The target is an MmcQ/YjbR family DNA-binding protein from Pandoraea, possibly a single domain of it.

Target sequence: MPSSIRNSLLWIFDVFERDDTFMHKRMFGAEAAYLNGRQCVAVIDRDPPWDGLLVCTSREHHASLIEEMPALRPHPVLGKWLYIPQSEIEFEAVVERVTKLVLAGDSRIGIEPKPRKPRKSVKKRASSL

The site combines strand residues such as K25, M27, Y34 and Q39, loops bearing F28, R46, W50 and P76 through W81, and helical R59. The binder is a nanobody, numbered sequentially along its chain.

Starting nanobody: QVQLVQSGGGLVQAGGSLRLSCAASVRLSSILAMGWYRQAPGKQRELVADIFSDGDTDYADSGKGRFTISRDNAKNTVYLQMNRLKPEDTAVYYCHAVNMDRTIPGAWGQGTQVTVSS

A model of the two together, with the target as the first chain:
């Protein structure tokens, strides 16, 4: 079998493996988990001290998620998302809580992509349906 | 190594529009976030807009309501549509792709001059 170096935080996704909607993608320095076609979390295993868990959310949800899990903070580069570095003492407890929220379909995590607004000269139509 | 090639700048009268393009040498699905920064003479480089791998966007106040960031995954290209341009928007615009393999700087495009005349 091929032996490639895996992201060392991929164990975080183990709880998702039995969910039929789960998929993941490799990215630059990260792996992201999708459930129901929505990107929910990502794991970064490189470039300490930034390595850890990203929570894919929006700024409107920061306060409520941080109140539940005070160790979460806005990521210093990807500030729309929250994160916790794996060096934090609460890391595994926060991972467990976040993954439970994801599996429960918590609306604050896994934001639906917004529709694009094409720039066209077509008049806006009112829809009766 | 991610390479970013920009196009679409130029000179435009105030009130006009421009569309900037940034083509990446890799699939956009491999990049956590891409965005646009700008730098006017004597000023620090500042964020204009970001688009994240989940499809969500984030905008700085300076272009809010006038600028739209978008992406085309088939073309590996991110766009900045700039409408109702003002002389204050005159700057060099830089495309950026976030790279978590190292501390921050990521990949930068070569820069595109935008000049808005009154």
């Amino acid at each position: 079998m091929p032996s490639s170096i895996r992201n060392s935080l991929l164990w975080i996704f183990d709880v998702f493996e039995r969910d039929d909607t789960f998929m993941h993608k490799r990215m630059f320095g990260a792996e992201a988990a999708y459930l129901n076609g929505r990107q929910c979390v990502a794991v970064i295993d490189r470039d300490p001290p930034w390595d850890g868990l990203l929570v894919c959310t929006s700024r409107e949800h920061h306060a409520s998620l941080i109140e539940e899990m005070p160790a979460l903070r806005p990521h210093p580069v990807l500030g729309k998302w929250l994160y916790i570095p794996q060096s934090e003492i609460e890391f595994e407890a926060v991972v467990e809580r976040v993954t439970k929220l994801v599996l429960a379909g918590d609306s604050r995590i896994g934001i639906e992509p917004k529709p694009r607004k094409p720039r066209k000269s077509v008049k806006k139509r009112a829809s009766s349906l | 190594q991610v390479q970013l090639v920009q196009s679409g700048g130029g000179l435009v009268q105030a009130g006009g529009s421009l569309r900037l393009s940034c083509a990446a040498s890799v699939r956009l699905s491999s990049i956590l976030a891409m965005g646009w920064y700008r730098q006017a003479p004597g000023k620090q480089r500042e964020l204009v807009a970001d688009i994240f791998s989940d499809g969500d966007t984030d905008y700085a106040d300076s272009g809010k309501g006038r600028f739209t960031i978008s992406r085309d995954n088939a073309k590996n290209t991110v766009y900045l549509q700039m409408n109702r341009l003002k002389p204050e928007d005159t700057a060099v615009y830089y495309c950026h792709a976030v790279n978590m393999d190292r501390t921050i700087p990521g990949a930068w495009g070569q820069g595109t001059q935008v000049t808005v005349s009154s």

All structures and binding outcomes here come from computation, not experiment. Each round mutates the working design, the best so far, and is compared with it.

## Round 1: D58Y

Problem: What is the expected binding outcome of D58Y?

Solution: Probably greatly diminished binding, so it is dropped. In CDR2, D58 forms a salt bridge with target R59. Tyrosine removes the charge and adds bulk, either of which might explain why no reliable complex emerges.

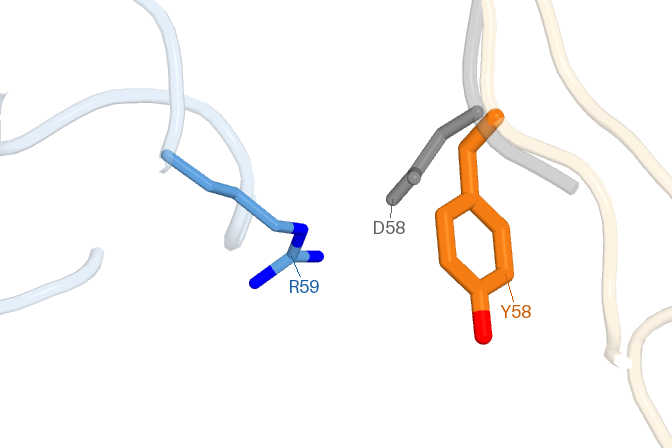
D58Y overlaid on the earlier pose near target R59, with the old side chain gray, the new orange and target residues blue. Dashes in these pictures mark polar contacts in a single prediction; the text goes by what most predictions agree on, which may be fewer bonds.

## Round 2: D101N

Problem: D101N: keep or toss?

Solution: Toss; predicted binding worsens sharply. In CDR3, D101 pairs with target R46 and hydrogen-bonds to the target G29 backbone. Neutral asparagine only grazes both, and the binder shifts, separating its D54 from target W81. The charge pair may help hold this starting pose.

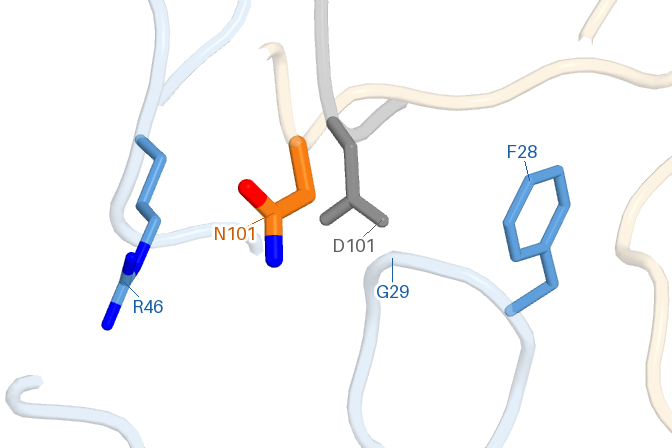
D101N beside target F28, G29 and R46.

## Round 3: D54S

Problem: Is D54S tolerated without loss of predicted affinity?

Solution: Yes, predicted affinity even improves, and S54 enters the working design. In CDR2, D54 engages target Q39, K80 and W81, whereas serine rests against target Q39 and I111. The binder resettles, loosening some nonpolar contacts but adding hydrogen bonds from S29 to target K25 and T57 to target K80. That repositioning may outweigh the lost salt bridge to K80.

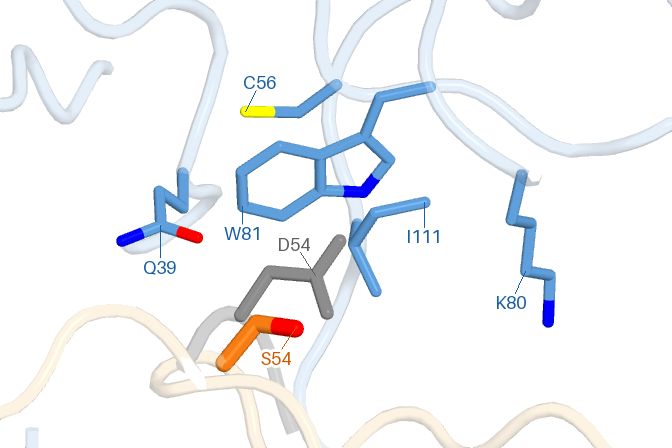
D54S among target Q39, K80, W81 and I111.

## Round 4: S30Y

Problem: What should S30Y do to binding?

Solution: Probably diminish it, so serine stays. In CDR1, both residues make a backbone hydrogen bond with target F28. Tyrosine also reaches target M1 and P2, but the pose moves, and S29 loses target K25 while A33 loses target L78. The added contacts apparently do not compensate.

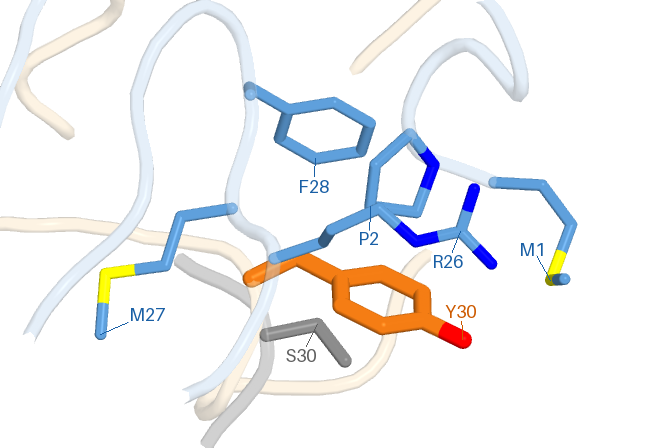
S30Y with target M1, P2 and F28.

## Round 5: S30R/F52Y/D101N

Problem: S30R/F52Y/D101N: keep or toss?

Solution: Toss; modelled binding is much worse. R30 adds a hydrogen bond to the target R26 backbone, Y52 in CDR2 adds bonds to the target G79 and K80 backbone, and N101 bonds to target G29 and R46. S29 and A33 again lose their partners, but the contacts do not clearly explain so large a decline.

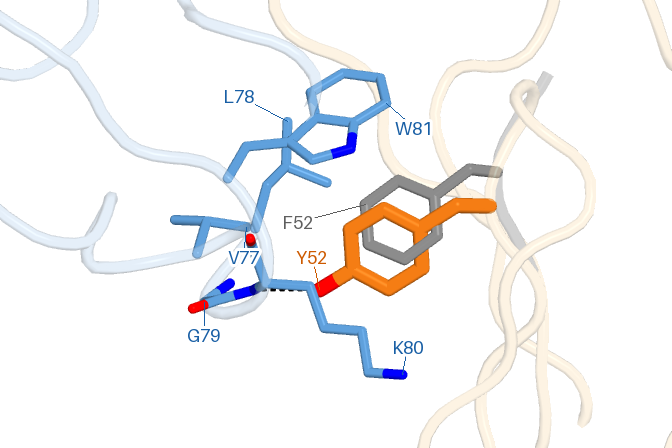
F52Y against target L78, G79, K80 and W81.

## Round 6: S54E/D101I/R102D

Problem: Is S54E/D101I/R102D tolerated without loss of predicted affinity?

Solution: Yes, predicted affinity rises, and all three mutations are carried forward. Reaching farther than serine, E54 forms a salt bridge with target K25, hydrogen-bonds to target Y34 and the K114 backbone, and lies against target Q39 and P113. D101 had become only loosely engaged, while nonpolar I101 meets target W50. CDR3 position 102 trades one like-charged neighbor, target R46, for another, target D47. The contacts at 54 and 101 plausibly help, but no mutation can be credited alone.

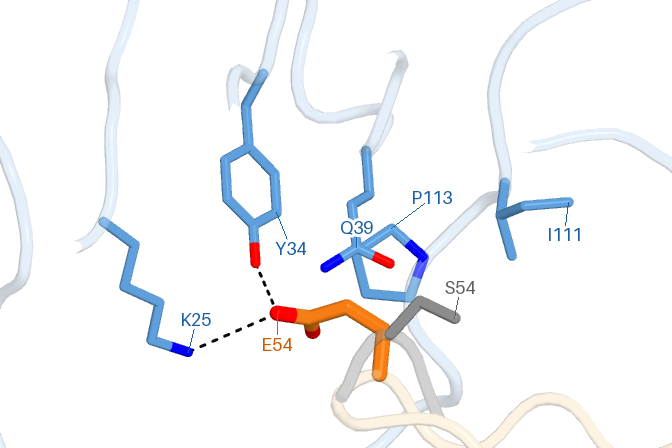
S54E among target K25, Y34, Q39 and P113.

## Round 7: S30V/E54R/G55D

Problem: What is the expected binding outcome of S30V/E54R/G55D?

Solution: Probably far weaker binding, so the set is discarded. No dependable pose is found. Arginine reverses the charge that paired with target K25, a plausible cause, though V30 by target F28 or the loss of flexible G55 in CDR2 could contribute.

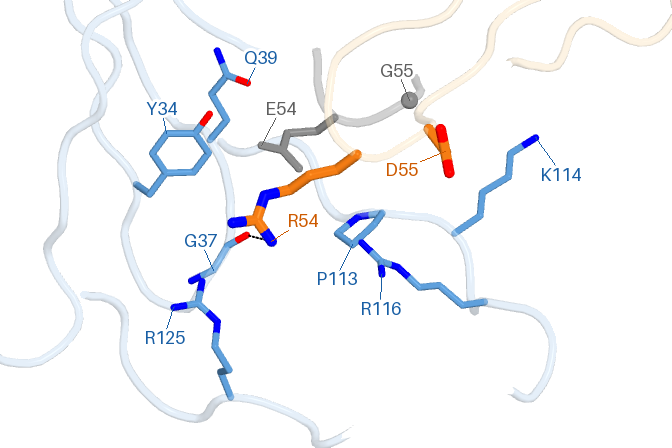
E54R and G55D with target Y34, Q39, P113 and K114.

## Round 8: S29D/L32I/I101Y

Problem: S29D/L32I/I101Y: keep or toss?

Solution: Either; predicted binding is about the same, and the working design stands. In CDR1, D29 gains a backbone hydrogen bond to target K25, while I32 retains target M27 and W81 but loses A42. Y101 leaves target W50 for F28 and G29. Gains and losses may cancel.

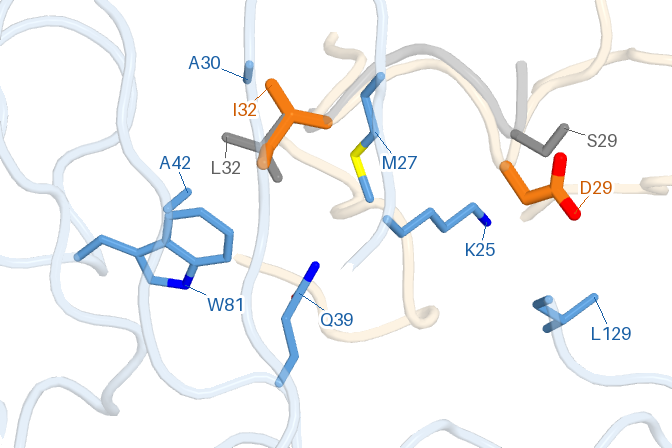
L32I and S29D near target K25, M27, A42 and W81.

## Round 9: D50N/E54H/D56S

Problem: Is D50N/E54H/D56S tolerated without loss of predicted affinity?

Solution: No, predicted affinity falls steeply, and the set is rejected. The complex becomes too uncertain to read. CDR2 loses three acids: D50 only skims the target, but E54 and D56 pair with target K25 and K80, making their removal the likelier cause.

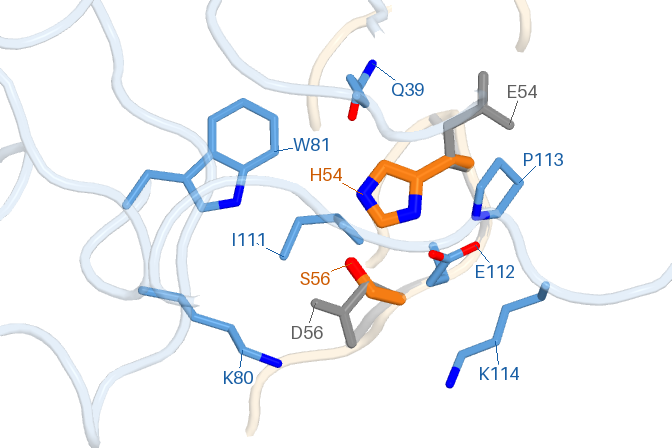
E54H and D56S overlaid on the earlier pose near target Q39, K80 and I111.

## Round 10: S29Y/F52L/S53N

Problem: How is binding expected to respond to S29Y/F52L/S53N?

Solution: It probably drops greatly, so none is kept. F52 lies against target L78, K80 and W81, but L52, like Y29, finds no lasting partner. N53 retains target M27 without serine's hydrogen bond to target Q39. The binder shifts, and V2 and S30 release target F28. Leucine may be a poor substitute for the flat ring, though it is not tested alone.

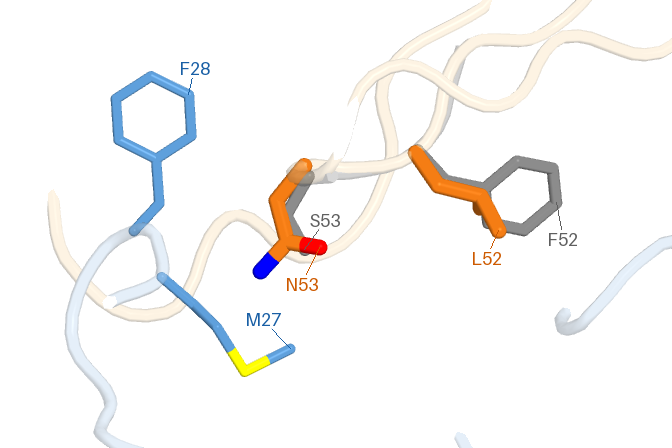
S53N and F52L near target M27 and F28, with the old binder overlaid on the new pose.

## Round 11: F52D/D58P/N99L

Problem: F52D/D58P/N99L: keep or toss?

Solution: Toss; computed binding is far poorer, with no trustworthy pose. D52 puts charge on a largely nonpolar patch, P58 cannot pair with target R59, and L99 replaces a CDR3 asparagine touching target G29. Any of these could be responsible.

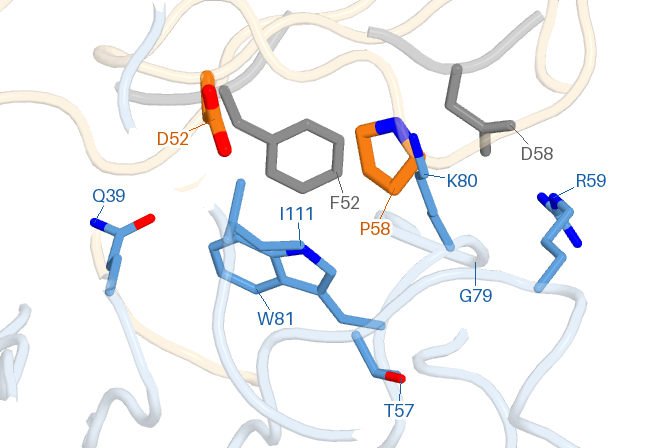
F52D and D58P overlaid on the earlier pose near target R59, K80 and W81.

## Round 12: E54D/D102R/I104V

Problem: Is E54D/D102R/I104V tolerated without loss of predicted affinity?

Solution: No, the predicted loss is large, and the set is dropped. No convincing complex forms. Aspartate may be too short to reproduce E54's contacts with target K25 and Y34. However, R102 also returns, and CDR3's I104, which has no stable target partner, shrinks, so the cause remains open.

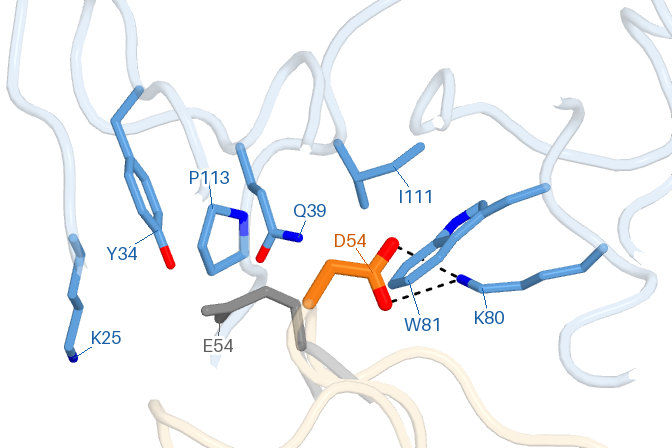
E54D with target K25, Y34 and Q39.

## Round 13: D58E

Problem: What is the expected binding outcome of D58E?

Solution: Probably diminished binding, so aspartate stays. Glutamate preserves the salt bridge with target R59 and adds a hydrogen bond to the target K80 backbone, while L32 loses target A42. The contacts offer no clear explanation, though the longer, more flexible side chain may fit less well.

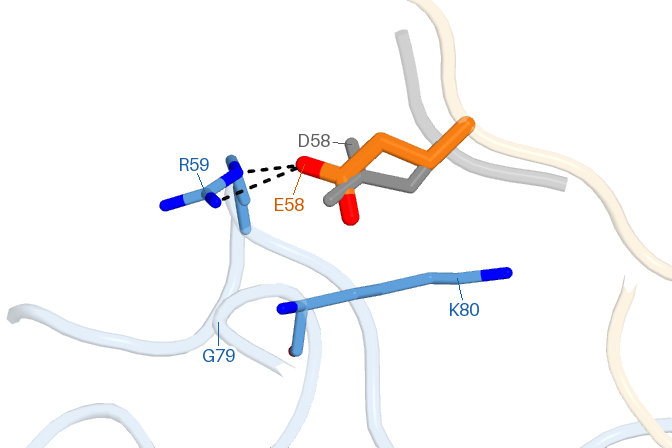
D58E beside target R59, G79 and K80.

## Round 14: S30R/T57Y/D102G

Problem: S30R/T57Y/D102G: keep or toss?

Solution: Toss; predicted binding weakens greatly. R30 loses the backbone hydrogen bond to target F28, Y57 in CDR2 loses the one to target K80, and G102 only brushes target D47. This suggests that side-chain changes can unsettle backbone contacts, although R30 keeps its bond in round 5.

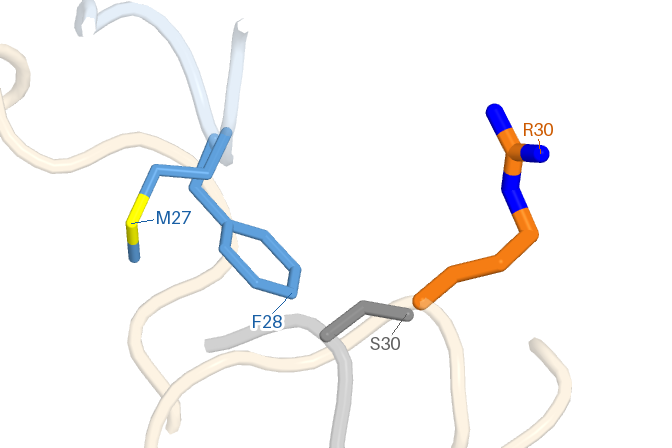
S30R beside target M27 and F28.

## Round 15: S30D/D50E/S53F

Problem: Is S30D/D50E/S53F tolerated without loss of predicted affinity?

Solution: No, predicted affinity declines sharply, leaving no credible pose, and the set is rejected. Phenylalanine cannot make serine's side-chain hydrogen bonds and may crowd target M27 and Q39. The new charge at 30 and longer acid at 50 could share the blame.

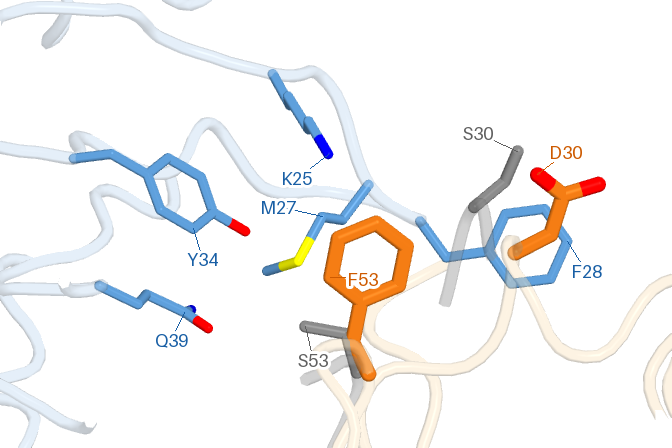
S53F and S30D near target M27, F28 and Q39.

## Round 16: S53R

Problem: What should S53R do to binding?

Solution: Probably diminish it greatly, so serine stays. S53 touches target M27 and hydrogen-bonds to target Q39, whereas the arginine variant has no reliable placement. Together with the asparagine and phenylalanine variants, this suggests limited room.

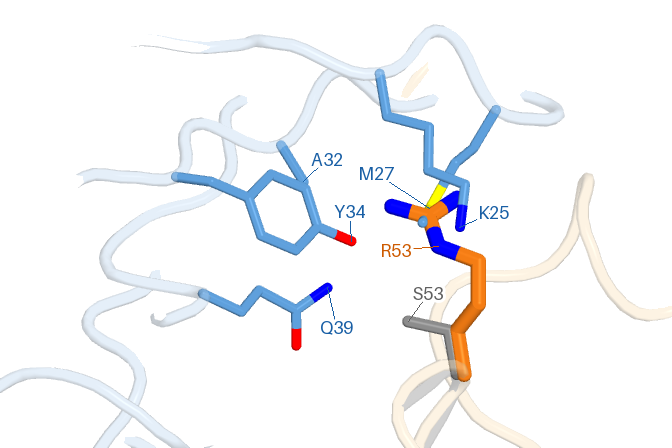
S53R overlaid on the earlier pose near target K25, M27 and Q39.

## The resulting design

The best design comes from round 6 and differs from the start by D54E/D101I/R102D. Its predicted binding is far better, with a confidently modelled interface.

Final nanobody: QVQLVQSGGGLVQAGGSLRLSCAASVRLSSILAMGWYRQAPGKQRELVADIFSEGDTDYADSGKGRFTISRDNAKNTVYLQMNRLKPEDTAVYYCHAVNMIDTIPGAWGQGTQVTVSS

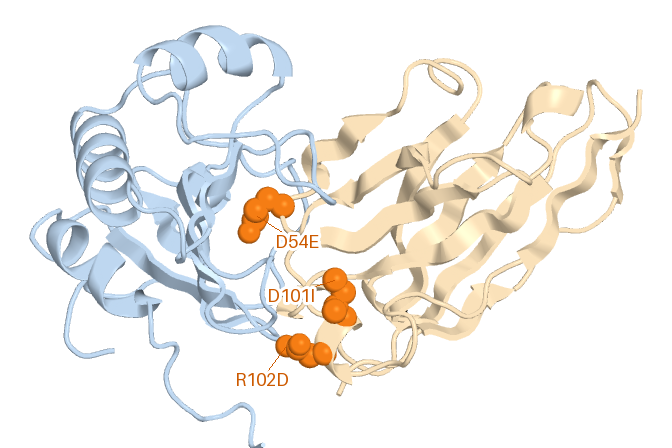
The final complex, with the target pale blue, the binder pale orange and changed side chains as orange spheres.

## What this target wants

The predictions favor an acidic CDR2, with E54 reaching target K25 and Y34, D56 pairing with target K80, and short D58 meeting target R59. They favor small residues at 30 and 53, beside target F28 and Q39, and retain T57's backbone bond to target K80.

Nonpolar contacts complete the modelled interface: F52 on target L78 and W81, L32 on target M27 and W81, and I101 on target W50. Positions 29, 32 and 101 tolerate at least one joint substitution.

The predictions argue against enlarging 30, 53 or 58 and, less certainly because those mutations come in groups, against replacing F52 or stripping CDR2 of its acids. They also caution against judging a mutation by its added hydrogen bonds alone.